# Side-chain substitutions in a nanobody modelled against a MarR-type protein

The target was an HTH MarR-type domain-containing protein from Acidihalobacter aeolianus: MRLTPRQIRALSMLGKNPVSRATLDEHAGCSNSPALIAGLRRMGLALPCTMVPCRDRDGRKTHYGLYRATGDDRRKIAELLGDSE

The starting binder was a nanobody, numbered here sequentially along its chain: QVQLQESGGGLVQAGGSLRLSCAVSGITVSRAVMYWYRQAPGKQRELVAIIFRSGSTKYADSAKGRFTISRDNTKNTVYLQMDNLKPEDTAVYYCNAIRRVTQYWGQGTQVTVSS

The two are predicted to dock like this:
């Protein structure tokens, strides 16, 4: 049985870039990103989530959450996807 | 066909040891990410240990220092050495492989740890 399409899309995105929760919800095909990430962590990935503070052009304080693959995570993602073969 | 066959489960007293084996056919264990999971009655299945293609390993907090995952590439077999077993380790243990986005599961082997 294959990994789910959501899992494959999430792994592919995380292997390339940090990914916001909103991006995961949109491209993973549901609003259930916490469950998706928990499943990926059960596969051995760390996927830390950080709140990144920022200001918009108007000076308003804001922040957003990002899931980021560590360097070790990126190597493990390549193994799961088979990219090194 | 790919097959994963666990063996080595059984009844053991607390403090004892067991070695689980997962004999694999149809895929090469050194080219897959290999996992051990367990599931106790009424609980969700949980990760126990991983061995990656590189040979690096990862363990759940409950297994660290007591359990060791390893593989024997000539026998195409993955092992879980379980030492200092506790009643909380009682569960069905499953072998799992992921290769090229395809995953394979064994049937499981029962481990029962009596006090």

The target site combined helical residues (Ile8, Arg41 to Met43, Asp72, Arg75, Lys76 and Glu79 to Leu81) with loop residues (Met1 to Leu3, Gly44, Leu45, Gly82 and Glu85). All complexes were computed models, and all binding outcomes were predictions drawn from them rather than measurements.

Each mutant was made from the best design so far, the baseline, and compared with it. Substitutions fell in the binder's three recognition loops, CDR1, CDR2 and CDR3. The first baseline was the starting nanobody, which could not be placed reliably on the target.

## 1. Phenylalanine 52 to tyrosine, threonine 102 to aspartate

Following these substitutions, the binder was predicted to bind about as strongly as before. The CDR2 ring gained a hydroxyl and CDR3 a negative charge, but the binding geometry remained uncertain. The baseline stayed.

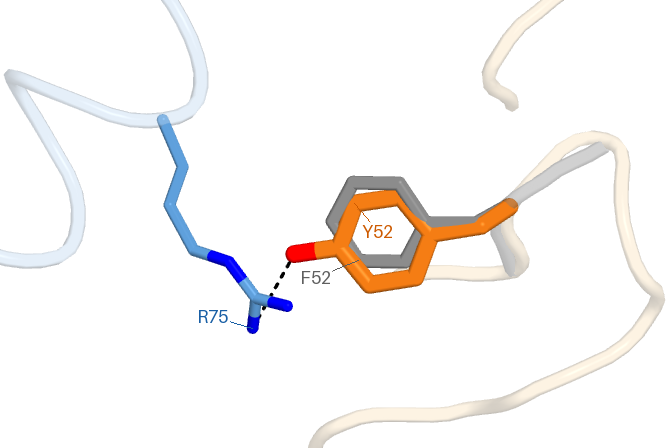
Phenylalanine 52 to tyrosine near target Arg75, with the old binder overlaid on the new pose; in close-ups, old side chains are gray, new ones orange and target residues blue. In every panel, a dashed line is a polar contact in that particular model; only those that persist from model to model count as bonds in the text.

## 2. Tyrosine 35 to lysine, phenylalanine 52 to glutamate, isoleucine 98 to valine

Incorporating these substitutions was expected to reduce affinity, and they were dropped. Aromatic rings in CDR1 and CDR2 gave way to charged chains, while a CDR3 side chain shortened. Losing hydrophobic surface may have mattered, although neither model gave dependable contacts.

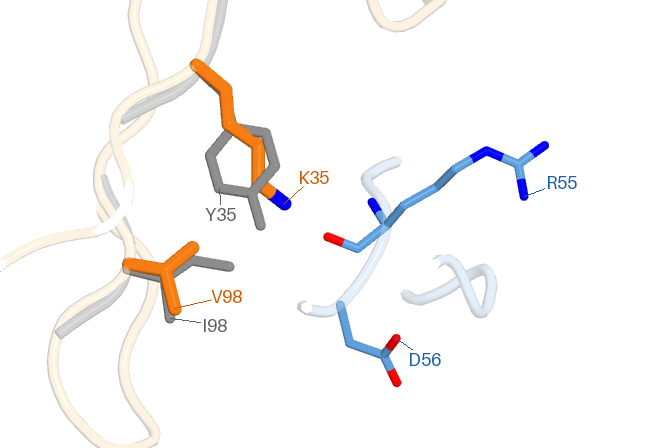
Tyrosine 35 to lysine and isoleucine 98 to valine with target Arg55 and Asp56, the old binder overlaid on the new pose.

## 3. Tyrosine 35 to methionine, phenylalanine 52 to threonine

The complex formed by this mutant was predicted to be looser than the baseline's. The same rings were removed, this time without adding charge, so charge was probably not the whole explanation for mutant 2. The binder's placement stayed unresolved, and neither substitution was kept.

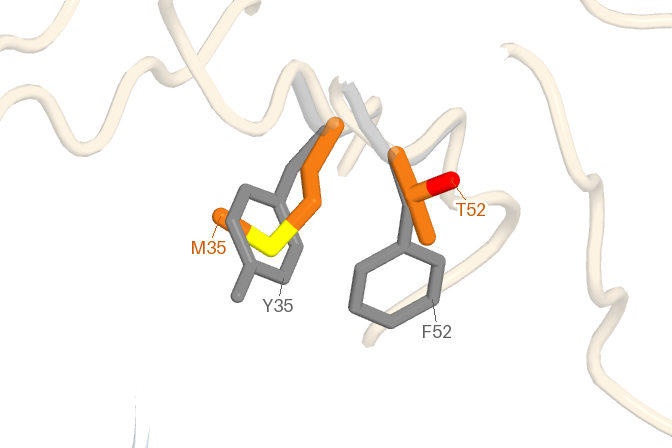
Tyrosine 35 to methionine and phenylalanine 52 to threonine, the old binder overlaid on the new pose, with no target residue close enough to draw.

## 4. Tyrosine 35 to lysine, lysine 58 to serine

As a result of these substitutions, predicted affinity decreased. CDR1 exchanged a ring for a positive charge and CDR2 lost a long basic chain. No trustworthy interface emerged to explain the decline, and the baseline stood.

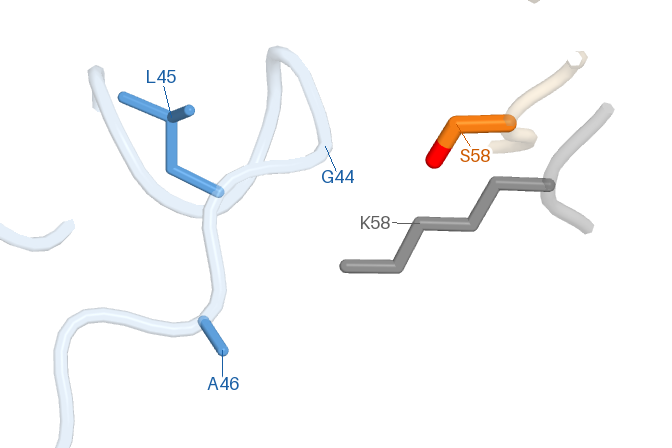
Lysine 58 to serine with target Gly44, Leu45 and Ala46.

## 5. Valine 33 to isoleucine, phenylalanine 52 to lysine

This pair of substitutions compromised predicted affinity and was discarded. Isoleucine added a little bulk to CDR1, while lysine replaced the CDR2 ring. The binder remained poorly located, but mutants bearing either charge at position 52 had now fared worse.

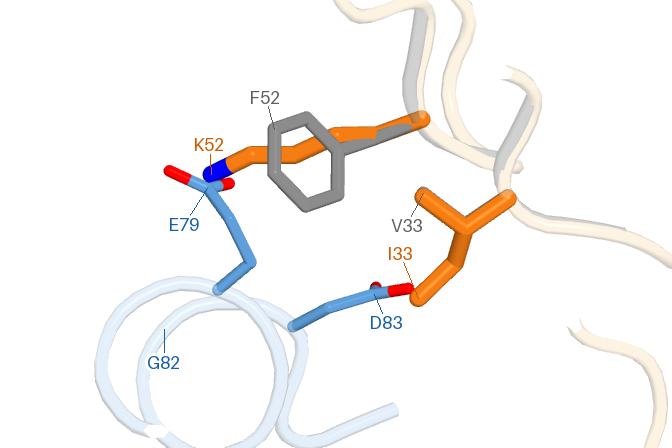
Valine 33 to isoleucine and phenylalanine 52 to lysine with target Glu79, Gly82 and Asp83, the old binder overlaid on the new pose.

## 6. Phenylalanine 52 to histidine, arginine 100 to threonine

Following these substitutions, the binder was predicted to bind more weakly. Histidine offered CDR2 a smaller, more polar ring, and threonine removed a charge from CDR3. With no settled geometry, their effects could not be told apart, and both were abandoned.

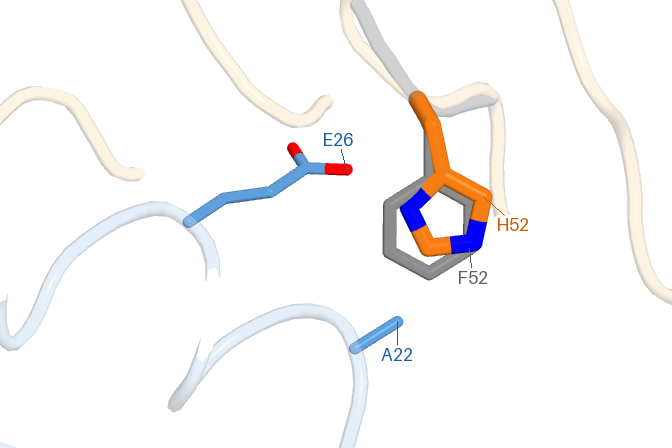
Phenylalanine 52 to histidine with target Ala22 and Glu26, the old binder overlaid on the new pose.

## 7. Valine 101 to leucine, glutamine 103 to tyrosine

Incorporating these substitutions left expected affinity essentially unaltered. Both added nonpolar bulk to CDR3, which was apparently tolerated but did not anchor the nanobody in a definite position. The baseline was retained.

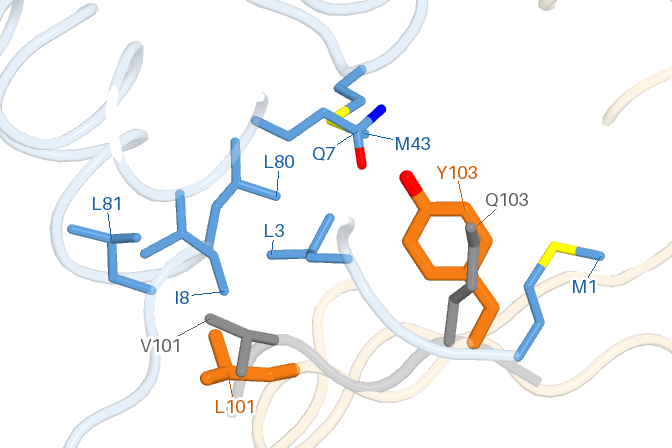
Valine 101 to leucine and glutamine 103 to tyrosine with target Met1, Leu3, Gln7, Ile8, Met43, Leu80 and Leu81.

## 8. Tyrosine 35 to phenylalanine, arginine 100 to valine

The complex formed by this mutant was likely looser than the baseline's, according to the models. Phenylalanine preserved the CDR1 ring but lacked its hydroxyl, and CDR3 again lost an arginine. Either loss could have been responsible, since the contacts were indeterminate. Neither substitution went forward.

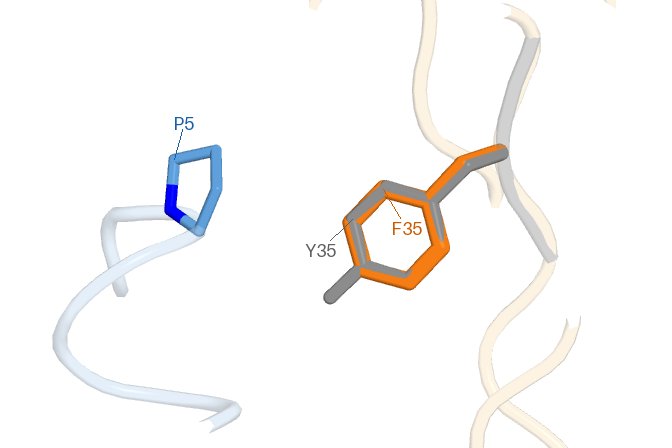
Tyrosine 35 to phenylalanine with target Pro5, the old binder overlaid on the new pose.

## 9. Tyrosine 35 to phenylalanine, serine 54 to asparagine, valine 101 to aspartate

As a result of these substitutions, computed affinity fell, and the mutant was set aside. Besides losing the same hydroxyl, the binder gained an amide in CDR2 and traded a hydrophobic CDR3 residue for an acid. The uncertain model did not identify a cause.

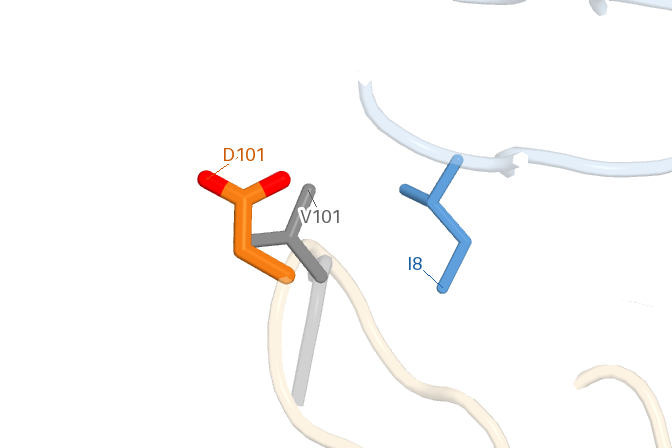
Valine 101 to aspartate with target Ile8, the old binder overlaid on the new pose.

## 10. Valine 101 to proline, threonine 102 to serine

These CDR3 substitutions lowered predicted affinity and were rejected. Proline restricts the backbone and lacks the amide hydrogen needed to donate a hydrogen bond, whereas serine merely removes a methyl group. Proline was the more plausible cause, but no reliable contacts supported that inference.

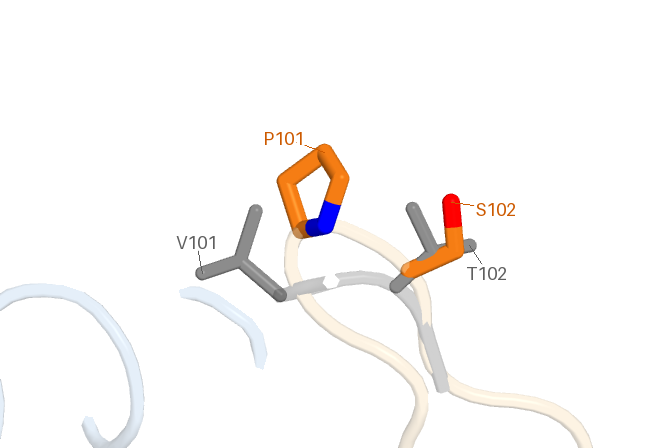
Valine 101 to proline and threonine 102 to serine, the old binder overlaid on the new pose, with no target residue close enough to draw.

## 11. Arginine 31 to lysine, valine 33 to alanine, isoleucine 98 to leucine

Following these substitutions, the binder was expected to bind more weakly. Each preserved chemical class while changing size or shape, the first two in CDR1 and the third in CDR3. The interface remained undefined, and the starting nanobody continued as the baseline.

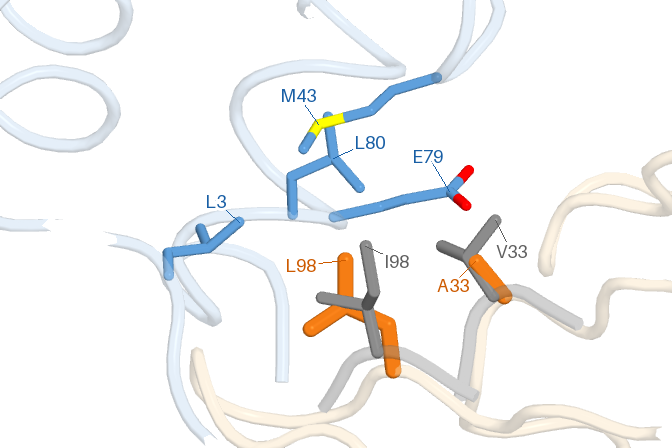
Valine 33 to alanine and isoleucine 98 to leucine with target Leu3, Met43, Glu79 and Leu80.

## 12. Threonine 28 to serine, arginine 53 to valine

Incorporating these substitutions was predicted to boost affinity, and the mutant became the baseline. The previously unplaced nanobody now adopted a credible pose. Its Val53, in CDR2, rested against target Glu79 and hydrogen-bonded to that residue through the binder's backbone. Its Ser28, in CDR1, made no persistent contact.

Arginine might have seemed the natural partner for a glutamate, but a compact, β-branched valine may have let the backbone approach more closely. The contacts pointed to position 53, although an indirect contribution from Ser28 could not be excluded.

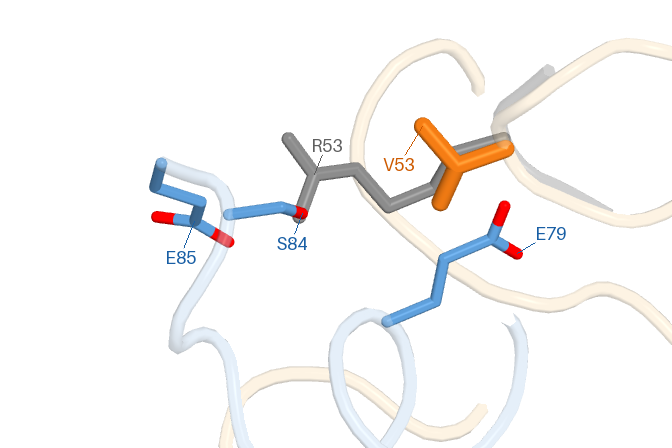
Arginine 53 to valine with target Glu79, Ser84 and Glu85.

## 13. Valine 53 to leucine, isoleucine 98 to leucine

The complex formed by this mutant was predicted to be far looser than the baseline's. Beforehand, binder Val53 had engaged target Glu79, and binder Ile98 had lain against target Met43 and Leu80. With both leucines, the defined pose disappeared.

Leucine is hydrophobic like the residues it replaced, but branches one carbon farther from the backbone. Shape therefore seemed to matter at one or both positions. The baseline kept Val53 and Ile98.

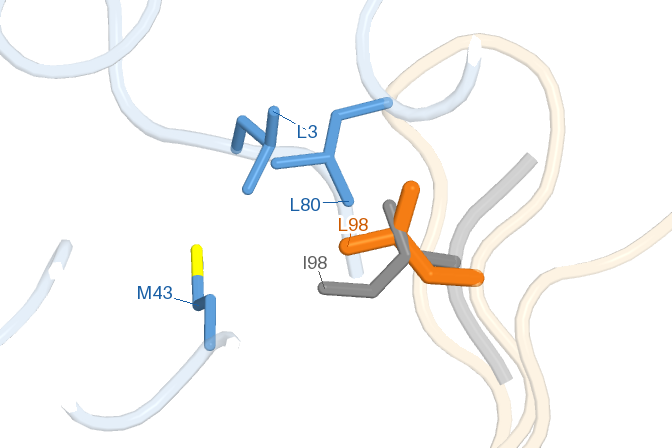
Isoleucine 98 to leucine with target Leu3, Met43 and Leu80.

## 14. Phenylalanine 52 to tryptophan, threonine 102 to valine, glutamine 103 to isoleucine

As a result of these substitutions, predicted affinity increased, and all were carried forward. Binder Phe52 had touched target Gly44 and Lys76. The larger tryptophan ring kept those contacts and also reached Glu79 and Leu80.

In CDR3, Gln103 had formed a backbone-to-backbone hydrogen bond with target Met1. Ile103 preserved it and added packing against Met1, Arg2 and Leu3. Binder residue 102 only grazed target Met1 and Arg2, whether threonine or valine. Broader nonpolar contact at positions 52 and 103 plausibly explained the gain, though their shares could not be separated.

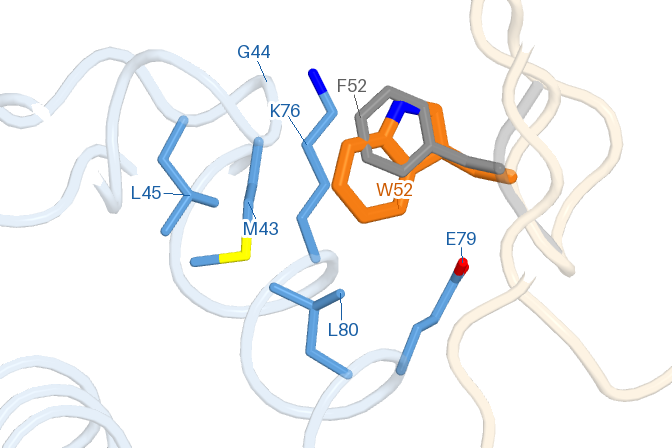
Phenylalanine 52 to tryptophan with target Met43, Gly44, Leu45, Lys76, Glu79 and Leu80.

## 15. Tyrosine 35 to glutamate, isoleucine 98 to methionine

These substitutions severely compromised predicted affinity and were not kept. In the baseline, binder Tyr35 lay against target Met43 and hydrogen-bonded to its backbone, while binder Ile98 contacted target Leu80. The mutant no longer had a dependable pose.

Glutamate could supply neither tyrosine's ring nor its hydroxyl donor, and flexible methionine may have fitted less well than isoleucine. Tyrosine's dual role could also explain the earlier declines with lysine, methionine and even phenylalanine at position 35, although each had been accompanied by other substitutions.

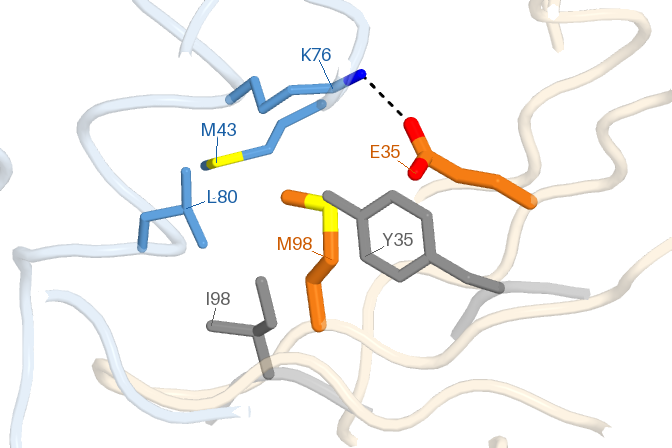
Tyrosine 35 to glutamate and isoleucine 98 to methionine with target Met43, Lys76 and Leu80.

## 16. Serine 54 to phenylalanine, serine 56 to glutamine

Following these CDR2 substitutions, the binder was predicted to bind more strongly, and both were adopted. The backbone of binder Ser54 had hydrogen-bonded to target Glu79. Phe54 retained that bond and laid its ring against target Arg75 and Lys76, whose long side chains offer nonpolar surface despite their charges.

Binder Ser56 had made no lasting contact, whereas Gln56 hydrogen-bonded to target Asp72 and Lys76. Its longer amide, able both to donate and to accept, suited such an acid and base. Either substitution, or both, could have produced the gain.

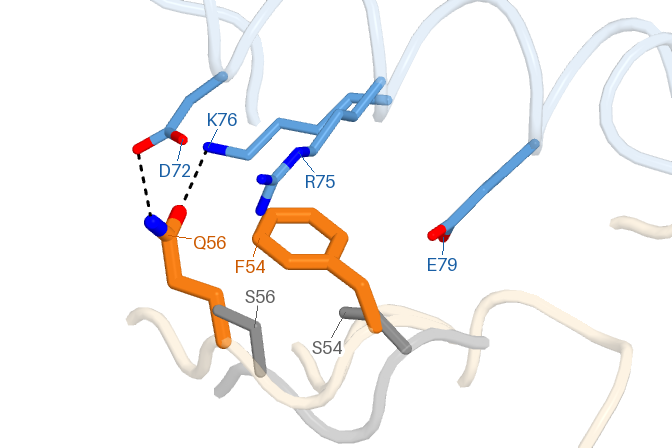
Serine 54 to phenylalanine and serine 56 to glutamine with target Asp72, Arg75, Lys76 and Glu79.

## What the predictions favored

Mutant 16 was the best design overall, with far better predicted binding than the start and an interface modelled with moderate confidence. It combined the substitutions of mutants 12, 14 and 16: QVQLQESGGGLVQAGGSLRLSCAVSGISVSRAVMYWYRQAPGKQRELVAIIWVFGQTKYADSAKGRFTISRDNTKNTVYLQMDNLKPEDTAVYYCNAIRRVVIYWGQGTQVTVSS

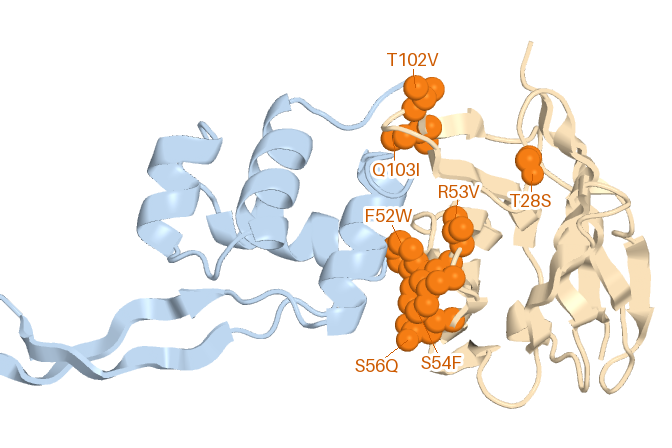
The final complex, with the target pale blue, the binder pale orange and side chains differing from the start shown as orange spheres.

Along the target helix from Asp72 to Leu80, the predictions favored a CDR2 with a large aromatic at 52, a compact valine at 53, another aromatic at 54 and an amide at 56. Target Glu79 was held by backbone hydrogen bonds from binder residues 53 and 54, without needing a positive side chain at either.

Around target Met43, Glu79 and Leu80, they favored keeping the binder's Tyr35, with its ring and hydroxyl, alongside the β-branched Val33 and Ile98. At the target's amino terminus, they favored hydrophobic CDR3 residues with backbones free to pair. Binder Val101 formed backbone hydrogen bonds with target Leu3 and Leu80 while nestling against Leu3, Ile8 and Leu81, and binder Ile103 paired with Met1 and covered Met1 to Leu3.

The predictions disfavored mutants that replaced Tyr35, Ile98 or Arg100, put a smaller polar or a charged residue at 52, leucine at 53, or aspartate or proline at 101. Because substitutions always came in combination, these cautions remained inferences about the individual positions.